Designing a minibinder for the DNA-binding transcriptional regulator YhcF (GntR family) from Faecalicoccus

Target sequence: MNNPFSNERPIYLQIVDRIKVKIITKEYRPGDKLPSVREMASLMQVNPNTMQRAFSILESEELVRSHRTSGRYVDLDEEKIAKLRKDLAREQTTAFLGSMEQMGFTMDEILEELEKLREEK

Starting binder sequence: SEDEEIEELAEYAINDAYNALFNGGDEEAARNALKKLARFLAENGVDDDFLYDALDDFHDFPEDEKERIFNLINEALEEVEAQ

Folding the sequences together gives this model.
Amino acid sequence: MNNPFSNERPIYLQIVDRIKVKIITKEYRPGDKLPSVREMASLMQVNPNTMQRAFSILESEELVRSHRTSGRYVDLDEEKIAKLRKDLAREQTTAFLGSMEQMGFTMDEILEELEKLREEK
Amino acid sequence: SEDEEIEELAEYAINDAYNALFNGGDEEAARNALKKLARFLAENGVDDDFLYDALDDFHDFPEDEKERIFNLINEALEEVEAQ
């Protein structure tokens, strides 16, 4: 299935988010060698320059590390991965709450809807 | 170390290509310098991303000029892969 990018954010930031999800879901594990810029750009159907920019951000956030001539690797231990997972959950939950509040829902109404959805599972 | 020598060669070749292109107006010379480097790196088992990363370390290059060098690097890497 095609996984297109949103128009609301720069593509390179969306790529960063997707790679973070792959790390917390253990598709990419500590010490794994990542696909190259050109391989990943092909997989995600983006320009190599866009992909390089995304990798640079991941390096600046200390999630991946370049080993000089040997390639780029996931550079996290399990503690940092747990923190990344927690930070991503907070970010997504905060954005969700903000959107609901913008539509005029109160916290109690939001919690009621979440409980209804939990019961449907 | 071999990694340090490779890093120095890449720094020199990128700088040389930059001068050829923007100071000399000679795009063919810049392209050829980067192709030679890309082939050398491939023959020595150096990961393709090394060249992109080496270019990023040139903080003094204007962004639009870095983009032109990036495109020449991408062309060079494509040609080495096709062989």
């Amino acid at each position: 299935m095609n996984n297109p990018f949103s128009n609301e954010r720069p593509i390179y930031l969306q790529i960063v988010d997707r790679i973070k999800v792959k790390i917390i879901t253990k598709e990419y594990r500590p010490g794994d060698k990542l696909p190259s810029v050109r391989e990943m750009a092909s997989l995600m159907q983006v320009n190599p320059n866009t992909m390089q920019r995304a990798f640079s951000i991941l390096e600046s956030e200390e999630l991946v590390r370049s080993h000089r001539t040997s390639g780029r690797y996931v550079d996290l231990d399990e503690e940092k991965i747990a923190k990344l997972r927690k930070d991503l959950a907070r970010e997504q939950t905060t954005a969700f709450l903000g959107s609901m509040e913008q539509m005029g829902f109160t916290m109690d109404e939001i919690l009621e809807e979440l409980e209804k959805l939990r019961e449907e599972k | 170390s071999e990694d340090e020598e490779i890093e120095e060669l890449a720094e020199y070749a990128i700088n040389d290509a930059y001068n050829a292109l923007f100071n000399g107006g000679d795009e063919e010379a810049a392209r050829n310098a980067l192709k030679k480097l890309a082939r050398f790196l491939a023959e020595n088992g150096v990961d393709d991303d090394f060249l992109y990363d080496a270019l990023d370390d040139f903080h003094d290059f204007p962004e639009d000029e870095k983009e032109r060098i990036f495109n020449l690097i991408n062309e060079a890497l494509e040609e080495v892969e096709a062989q």

All structures and binding outcomes here are computed, and none has been measured.

1. Where does the binder variant p.Asp49Asn land relative to the starting design? Prediction: below it. Asp49, in the binder's third helix, rests against target Ser36 and Val37, hydrogen-bonds to the Val37 backbone and forms a salt bridge with Arg72. Asparagine keeps the shape without the charge, and no reliable complex emerges, suggesting that the charge matters. The starting design remains the best design so far.

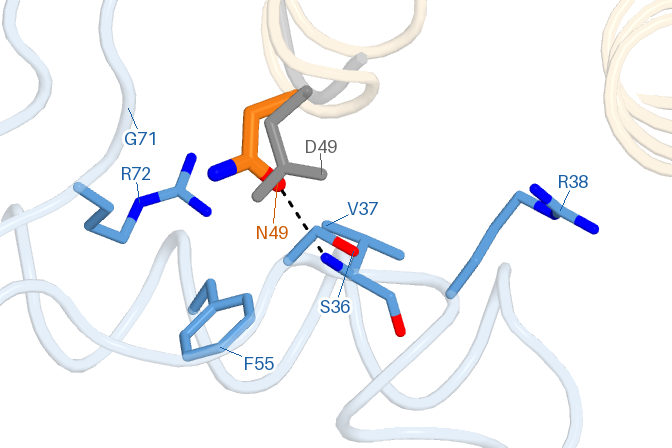
p.Asp49Asn near target Ser36, Val37 and Arg72, with the old side chain gray, the new one orange and target residues blue. In every panel, a dashed line is a polar contact in that particular model; only those that persist from model to model count as bonds in the text.

2. Is the effect of p.Lys66Leu/p.Ile73Leu on affinity positive, negative or null? Prediction: negative. Neither of these fourth-helix binder residues has a lasting contact with the target, yet the variant cannot be placed with confidence. The contacts don't explain the loss, and both mutations are dropped.

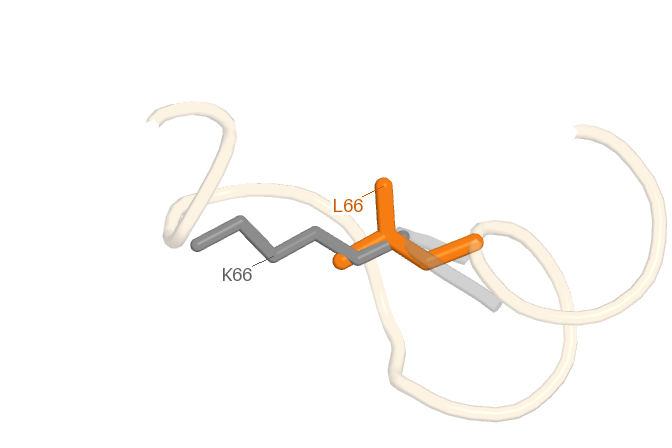
p.Lys66Leu, with no target residue near enough to be drawn.

3. How does p.Asp3Leu/p.Glu67Thr alter the way the binder recognises the target? Prediction: recognition is about the same. In the first helix, leucine gives up Asp3's hydrogen bond to target Thr69, and binder Ile6 also loses touch with that threonine. Position 67 only grazes target Asn49 with either side chain. The first helix's hold on Thr69 looks dispensable, but neither mutation is kept.

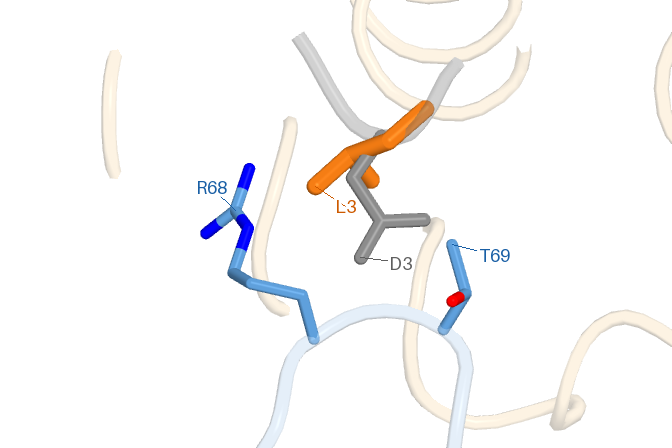
p.Asp3Leu beside target Arg68 and Thr69.

4. Does p.Glu7Gln do anything to binding at all? Prediction: not really, it's neutral. Binder Glu7 lies against target Arg68 and forms a salt bridge with it, while glutamine makes no lasting contact. This ion pair apparently adds little, perhaps because water competes for it. The starting design stays.

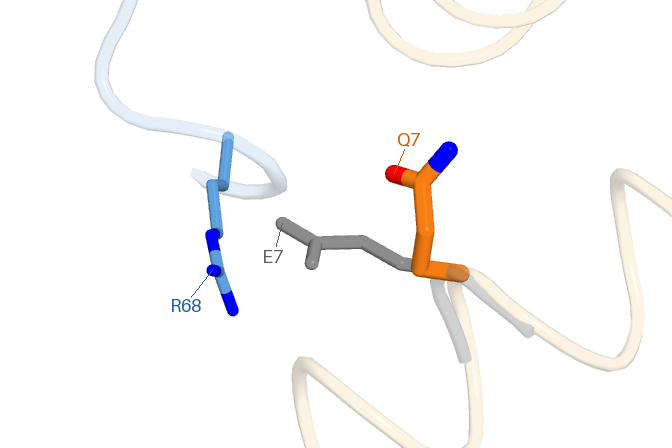
p.Glu7Gln beside target Arg68.

5. Does p.Val46Tyr/p.Phe50Gln impair binding? Prediction: yes, severely. Binder Val46, in the loop before the third helix, sits against target Thr69, and Phe50 covers both Arg68 and Thr69. The variant has no dependable binding mode and is discarded. Tyrosine may crowd the site, or polar glutamine may be a poor replacement for the ring; the pair can't separate these explanations.

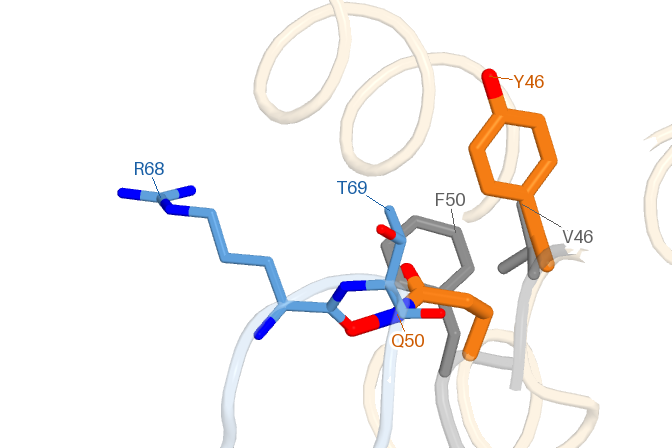
p.Val46Tyr/p.Phe50Gln beside target Arg68 and Thr69.

6. Where does p.Tyr52Phe/p.Phe70Met land relative to the best design so far? Prediction: below it. Binder Tyr52 lies against target Val37, Arg38 and Gln52, while Phe70 meets Pro48, Asn49 and Gln52. The variant removes a hydroxyl from one and swaps the other's ring for a flexible chain. Its placement is too uncertain to show which matters, and neither is kept.

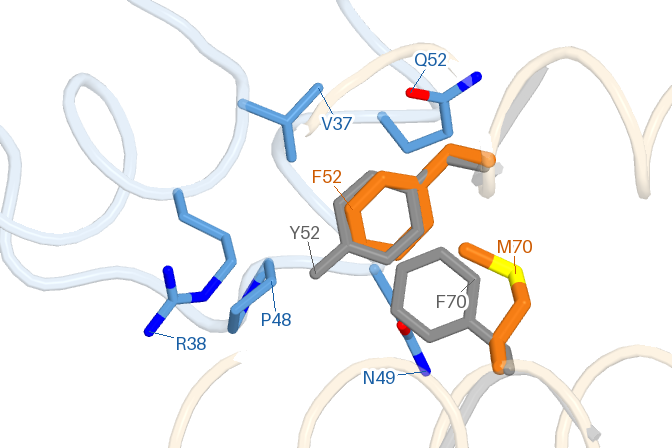
p.Tyr52Phe/p.Phe70Met among target Val37, Arg38, Pro48, Asn49 and Gln52.

7. Is the effect of p.Glu4Trp/p.Glu81Ala on affinity positive, negative or null? Prediction: null. Binder position 4 has no lasting target contact before or after. Near the end of the fourth helix, alanine loses Glu81's salt bridge to target Arg38. That bridge seems expendable, possibly because binder Asp48 also pairs with this arginine. Nothing is carried forward.

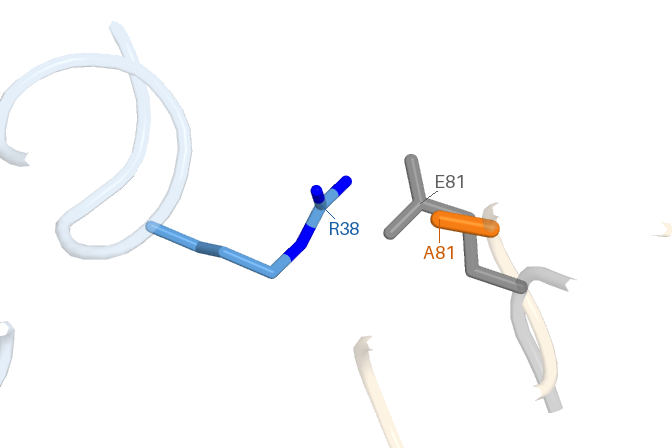
p.Glu81Ala beside target Arg38.

8. How does p.Glu7Ala/p.Phe70Leu alter recognition of the target? Prediction: it is essentially unchanged. Alanine gives up the contact with target Arg68, and leucine keeps target Asn49 but loses Pro48 and Gln52. Binder Asn71 and Asn74 gain hydrogen bonds to Asn49, while Asp53 and Asp56 lose theirs to Gln52. The gains and losses may cancel, and the starting design stays.

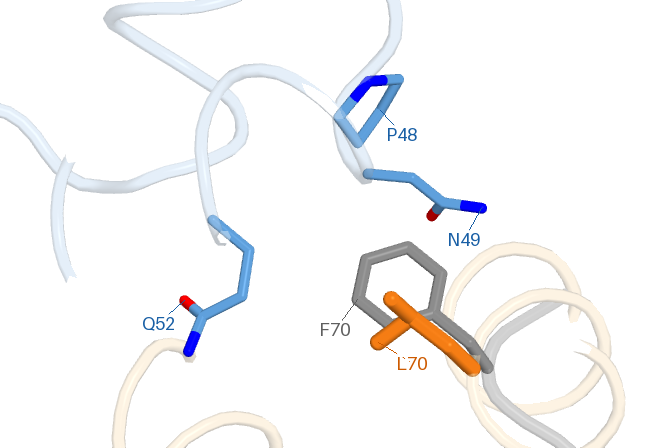
p.Phe70Leu near target Pro48, Asn49 and Gln52.

9. Does p.Phe50Trp do anything to binding at all? Prediction: yes, it weakens it greatly. With tryptophan replacing the binder's phenylalanine against target Arg68 and Thr69, no credible complex forms. Both side chains are aromatic and hydrophobic, so the likely problem is that the larger indole doesn't fit. Phe50 stays.

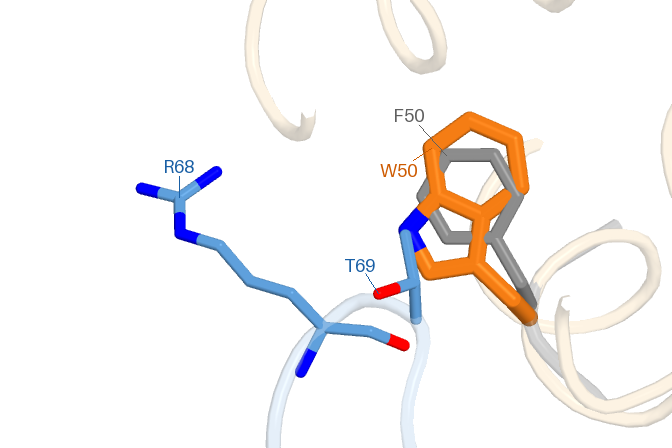
p.Phe50Trp beside target Arg68 and Thr69.

10. Does p.Glu7Gln/p.Phe70Val impair binding? Prediction: yes, it does. The variant finds no settled position and is dropped. Since p.Glu7Gln was neutral alone, suspicion falls on valine. Short and branched near the backbone, it may fail to reach the target's Pro48, Asn49 and Gln52 patch, and it suits a helix less well than leucine.

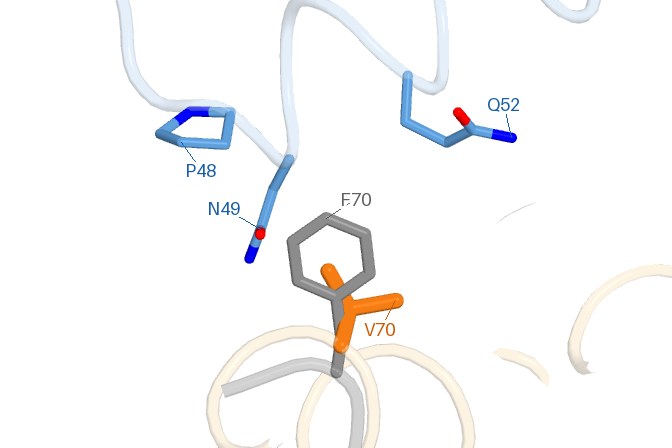
p.Phe70Val near target Pro48, Asn49 and Gln52.

11. Where does p.Asp56Tyr/p.Asn74Ala land relative to the best design so far? Prediction: below it. Binder Asp56 hydrogen-bonds to target Gln52 and Ser56, and Asn74 touches Pro48. A bulky ring at the first site or a shortened side chain at the second could disturb the fit to this target helix. The modelled complex is too uncertain to say, and both are dropped.

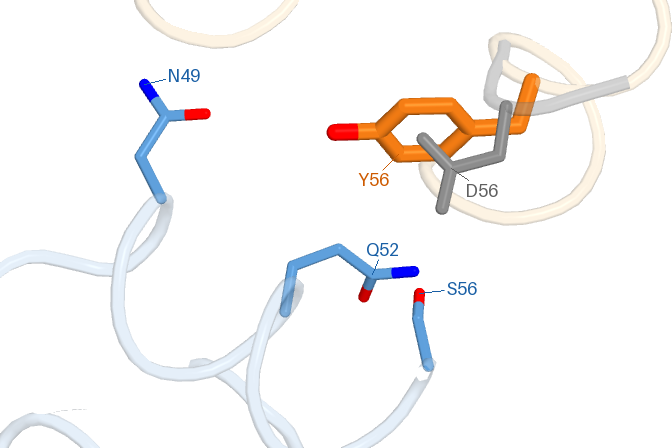
p.Asp56Tyr near target Asn49, Gln52 and Ser56.

12. Is the effect of p.Asp47Leu/p.Asp49Phe on affinity positive, negative or null? Prediction: strongly negative. The binder's loop residue Asp47 pairs with target Lys33, lies along Ser70 and Gly71, and makes a backbone-to-backbone hydrogen bond with Thr69. Asp49 pairs with Arg72. Hydrophobic replacements leave no convincing complex, probably because they cannot complement these positive charges. Both aspartates stay.

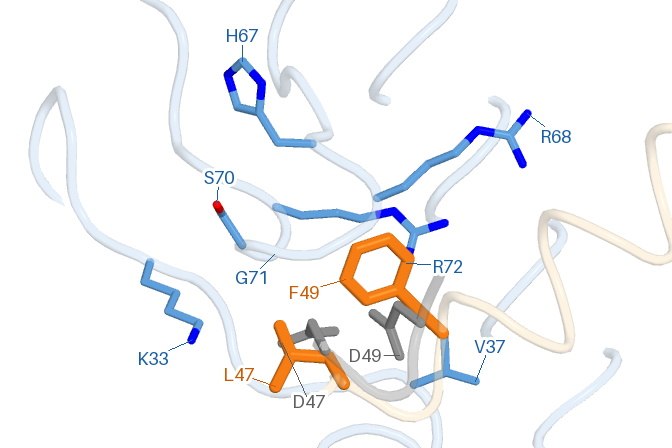
p.Asp47Leu/p.Asp49Phe among target Lys33, Val37, Ser70, Gly71 and Arg72.

13. How does p.Phe50Leu/p.Glu78Asp alter recognition of the target? Prediction: it improves. Leucine keeps the contact with target Arg68 but loses Thr69, and binder Glu7's salt bridge to Arg68 disappears. In the fourth helix, Glu78 only brushed target Arg38, whereas the shorter aspartate forms a salt bridge with it. That bridge is a plausible source of the gain, though neither mutation is tested alone. Both are kept, making this the best design so far.

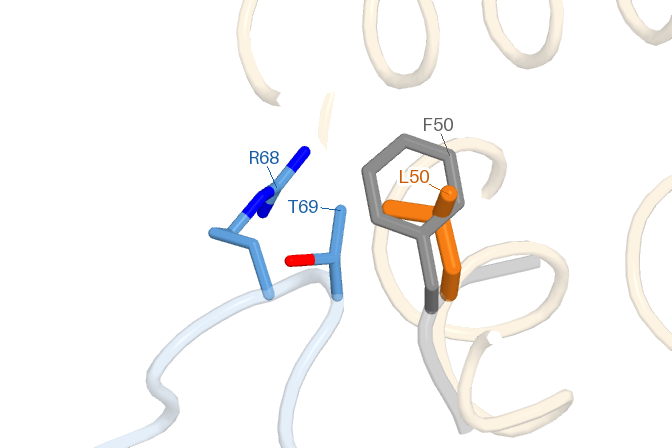
p.Phe50Leu beside target Arg68 and Thr69.

14. Does p.Tyr52Val/p.Phe70His do anything to binding at all? Prediction: yes, it weakens it sharply. Valine removes most of the binder side chain facing target Val37, and histidine brings a smaller, polar ring to Pro48, Asn49 and Gln52. No trustworthy arrangement emerges. Lost hydrophobic coverage at either site could be responsible, and both mutations are discarded.

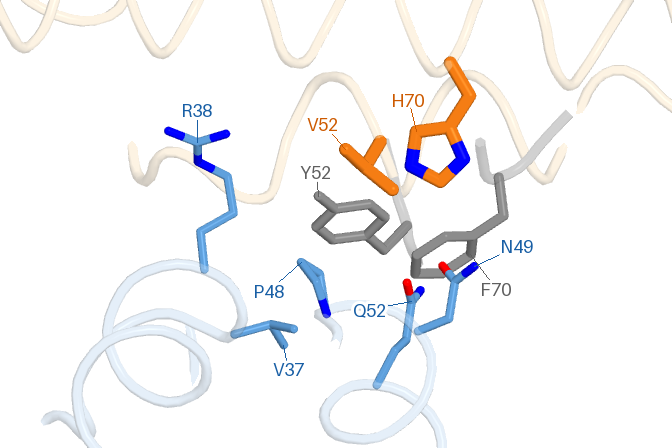
p.Tyr52Val/p.Phe70His among target Val37, Arg38, Pro48, Asn49 and Gln52.

15. Does p.Leu50Phe/p.Leu77Gln impair binding? Prediction: yes, binding suffers. Phenylalanine regains target Thr69, and Glu7's bridge to Arg68 returns, but binder Asp57 loses its own bridge to Arg68 and Asn74 leaves Pro48. Gln77 still touches target Arg38, though a polar amide may suit the arginine's hydrocarbon stem less well than leucine does. The cause isn't isolated, and variant 13 stays.

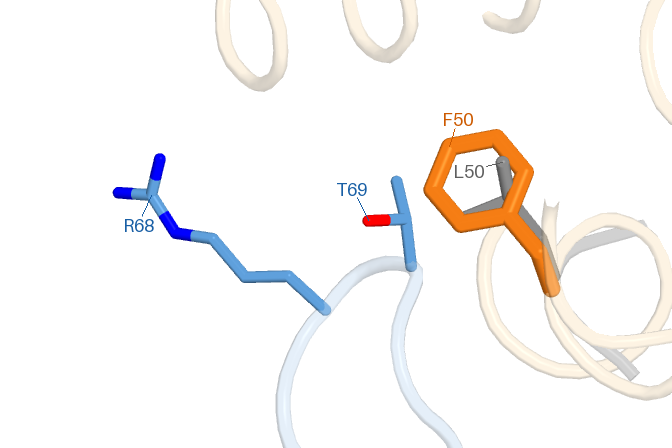
p.Leu50Phe beside target Arg68 and Thr69.

16. Where does p.Asp3Lys/p.Val46Thr land relative to the best design so far? Prediction: below it. Lysine loses Asp3's hydrogen bond to target Thr69 and only skims Thr69 and Ser70. Binder Thr46 touches Thr69 as valine did. Losing that hydrogen bond was tolerated in variant 3, so the cost may come from positive charge near target Arg68 or from added polarity at position 46. Neither is kept.

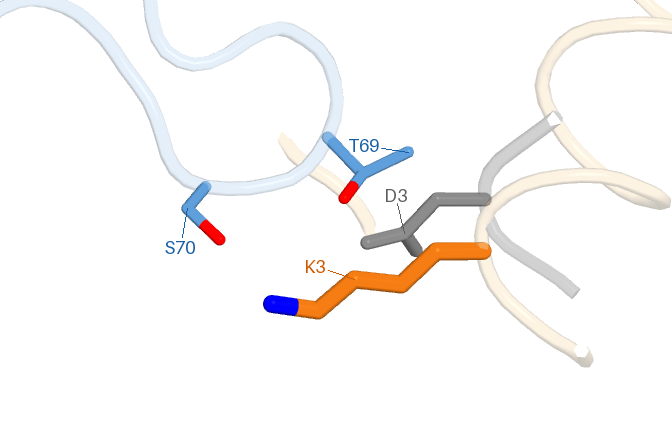
p.Asp3Lys near target Thr69 and Ser70.

17. Is the effect of p.Asp48Glu on affinity positive, negative or null? Prediction: positive. In the best design so far, Asp48 at the start of the third helix has only a marginal contact with target Arg38. Glutamate, one methylene longer, forms a salt bridge, so reach probably explains the gain. Binder Glu7 also regains its bridge to Arg68, while Tyr52 loses touch with target Arg38 and Gln52. The mutation is carried forward.

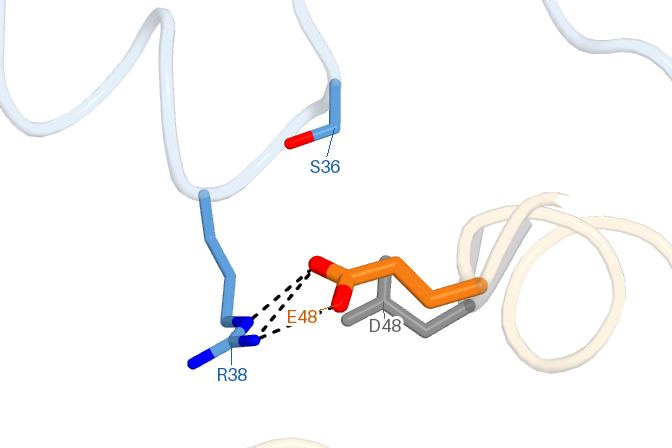
p.Asp48Glu beside target Ser36 and Arg38.

18. How does p.Tyr52Phe/p.Phe70Met alter recognition on this updated binder? Prediction: it worsens, as in variant 6. Phe52 keeps target Val37 and adds Gln52. Met70 holds target Asn49 and Gln52 but loses Pro48, and binder Asn71 gains a hydrogen bond to Asn49. These contacts don't clearly explain the decline, and variant 17 stays.

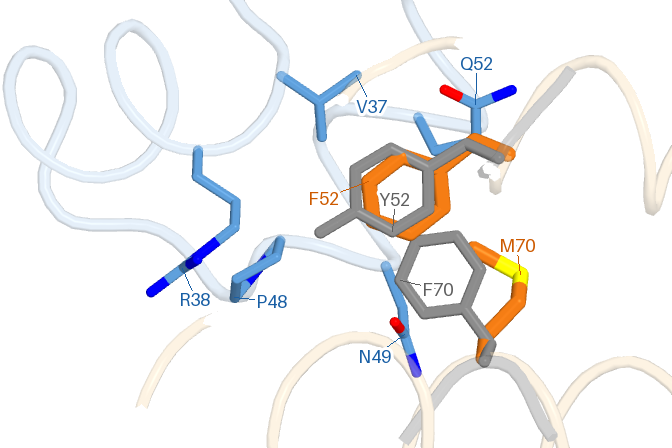
p.Tyr52Phe/p.Phe70Met among target Val37, Arg38, Pro48, Asn49 and Gln52.

19. Does p.Leu50Phe/p.Phe70Met do anything to binding at all? Prediction: yes, it strengthens it. Phe50 spans target Arg68 and Thr69 again, while Met70 keeps Asn49 and Gln52 and gives up Pro48. Binder Asn71 hydrogen-bonds to Asn49, Glu48 gains target Ser36 and Tyr52 regains Gln52, although Asp3 and Ile6 leave Thr69. Both mutations are kept. Each previously lost with a different partner, which casts suspicion on those partners, p.Leu77Gln and p.Tyr52Phe, without proving the case.

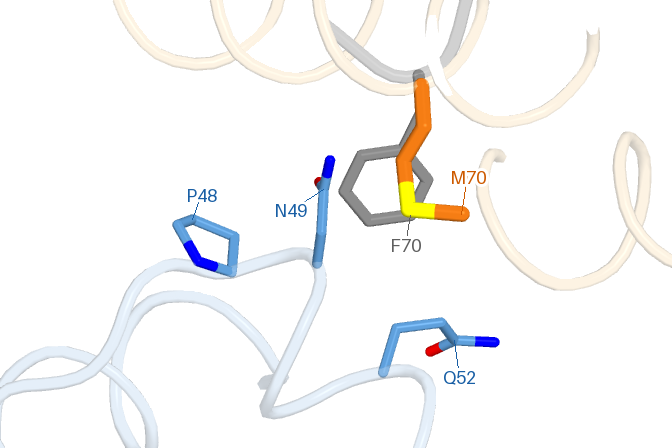
p.Phe70Met near target Pro48, Asn49 and Gln52.

Variant 19 is the best design overall, with a confidently modelled interface and predicted binding far better than the start. Position 50 is back to phenylalanine, so the net change is p.Asp48Glu/p.Phe70Met/p.Glu78Asp.

Final binder sequence: SEDEEIEELAEYAINDAYNALFNGGDEEAARNALKKLARFLAENGVDEDFLYDALDDFHDFPEDEKERIMNLINEALDEVEAQ

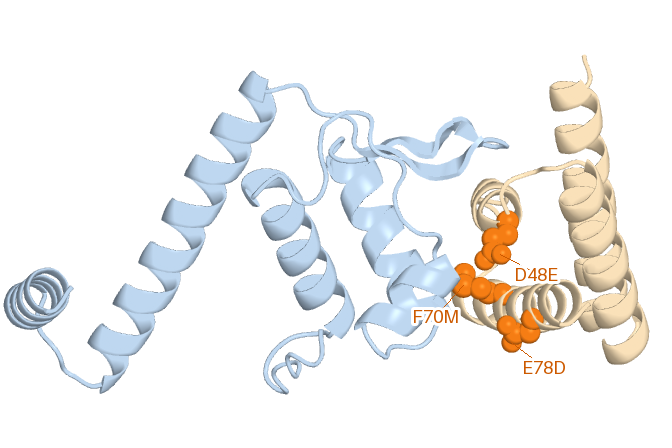
The final complex, with the target pale blue, the binder pale orange and side chains that differ from the start as orange spheres.

What does this target want from a binder? The predictions favor acidic side chains that reach its basic residues: binder Asp47 at target Lys33, Asp49 and Asp53 at Arg72, Asp57 at Arg68, and Glu48 and Asp78 at Arg38. Length seems to matter as well as charge, with the longer acid favored at 48 and possibly the shorter at 78. The bridges from Glu7 and Glu81 look optional.

Among these charges, the predictions favor hydrophobic side chains of the right size: Val46 against target Thr69, phenylalanine or leucine at 50 against Arg68, Tyr52 over Val37, and Leu77 along Arg38. Position 70 accepts phenylalanine, leucine or methionine, depending on the accompanying mutations, and in the final model binder Asn71 and Asn74 hydrogen-bond to target Asn49 beside it.

The clearest things to avoid are removing the charge at binder position 49 and putting tryptophan at 50. On the weaker evidence of paired mutations, the predictions also disfavor replacing Asp47 or Tyr52, polar residues at 46, 50 or 77, valine or histidine at 70, tyrosine at 56 and lysine at 3.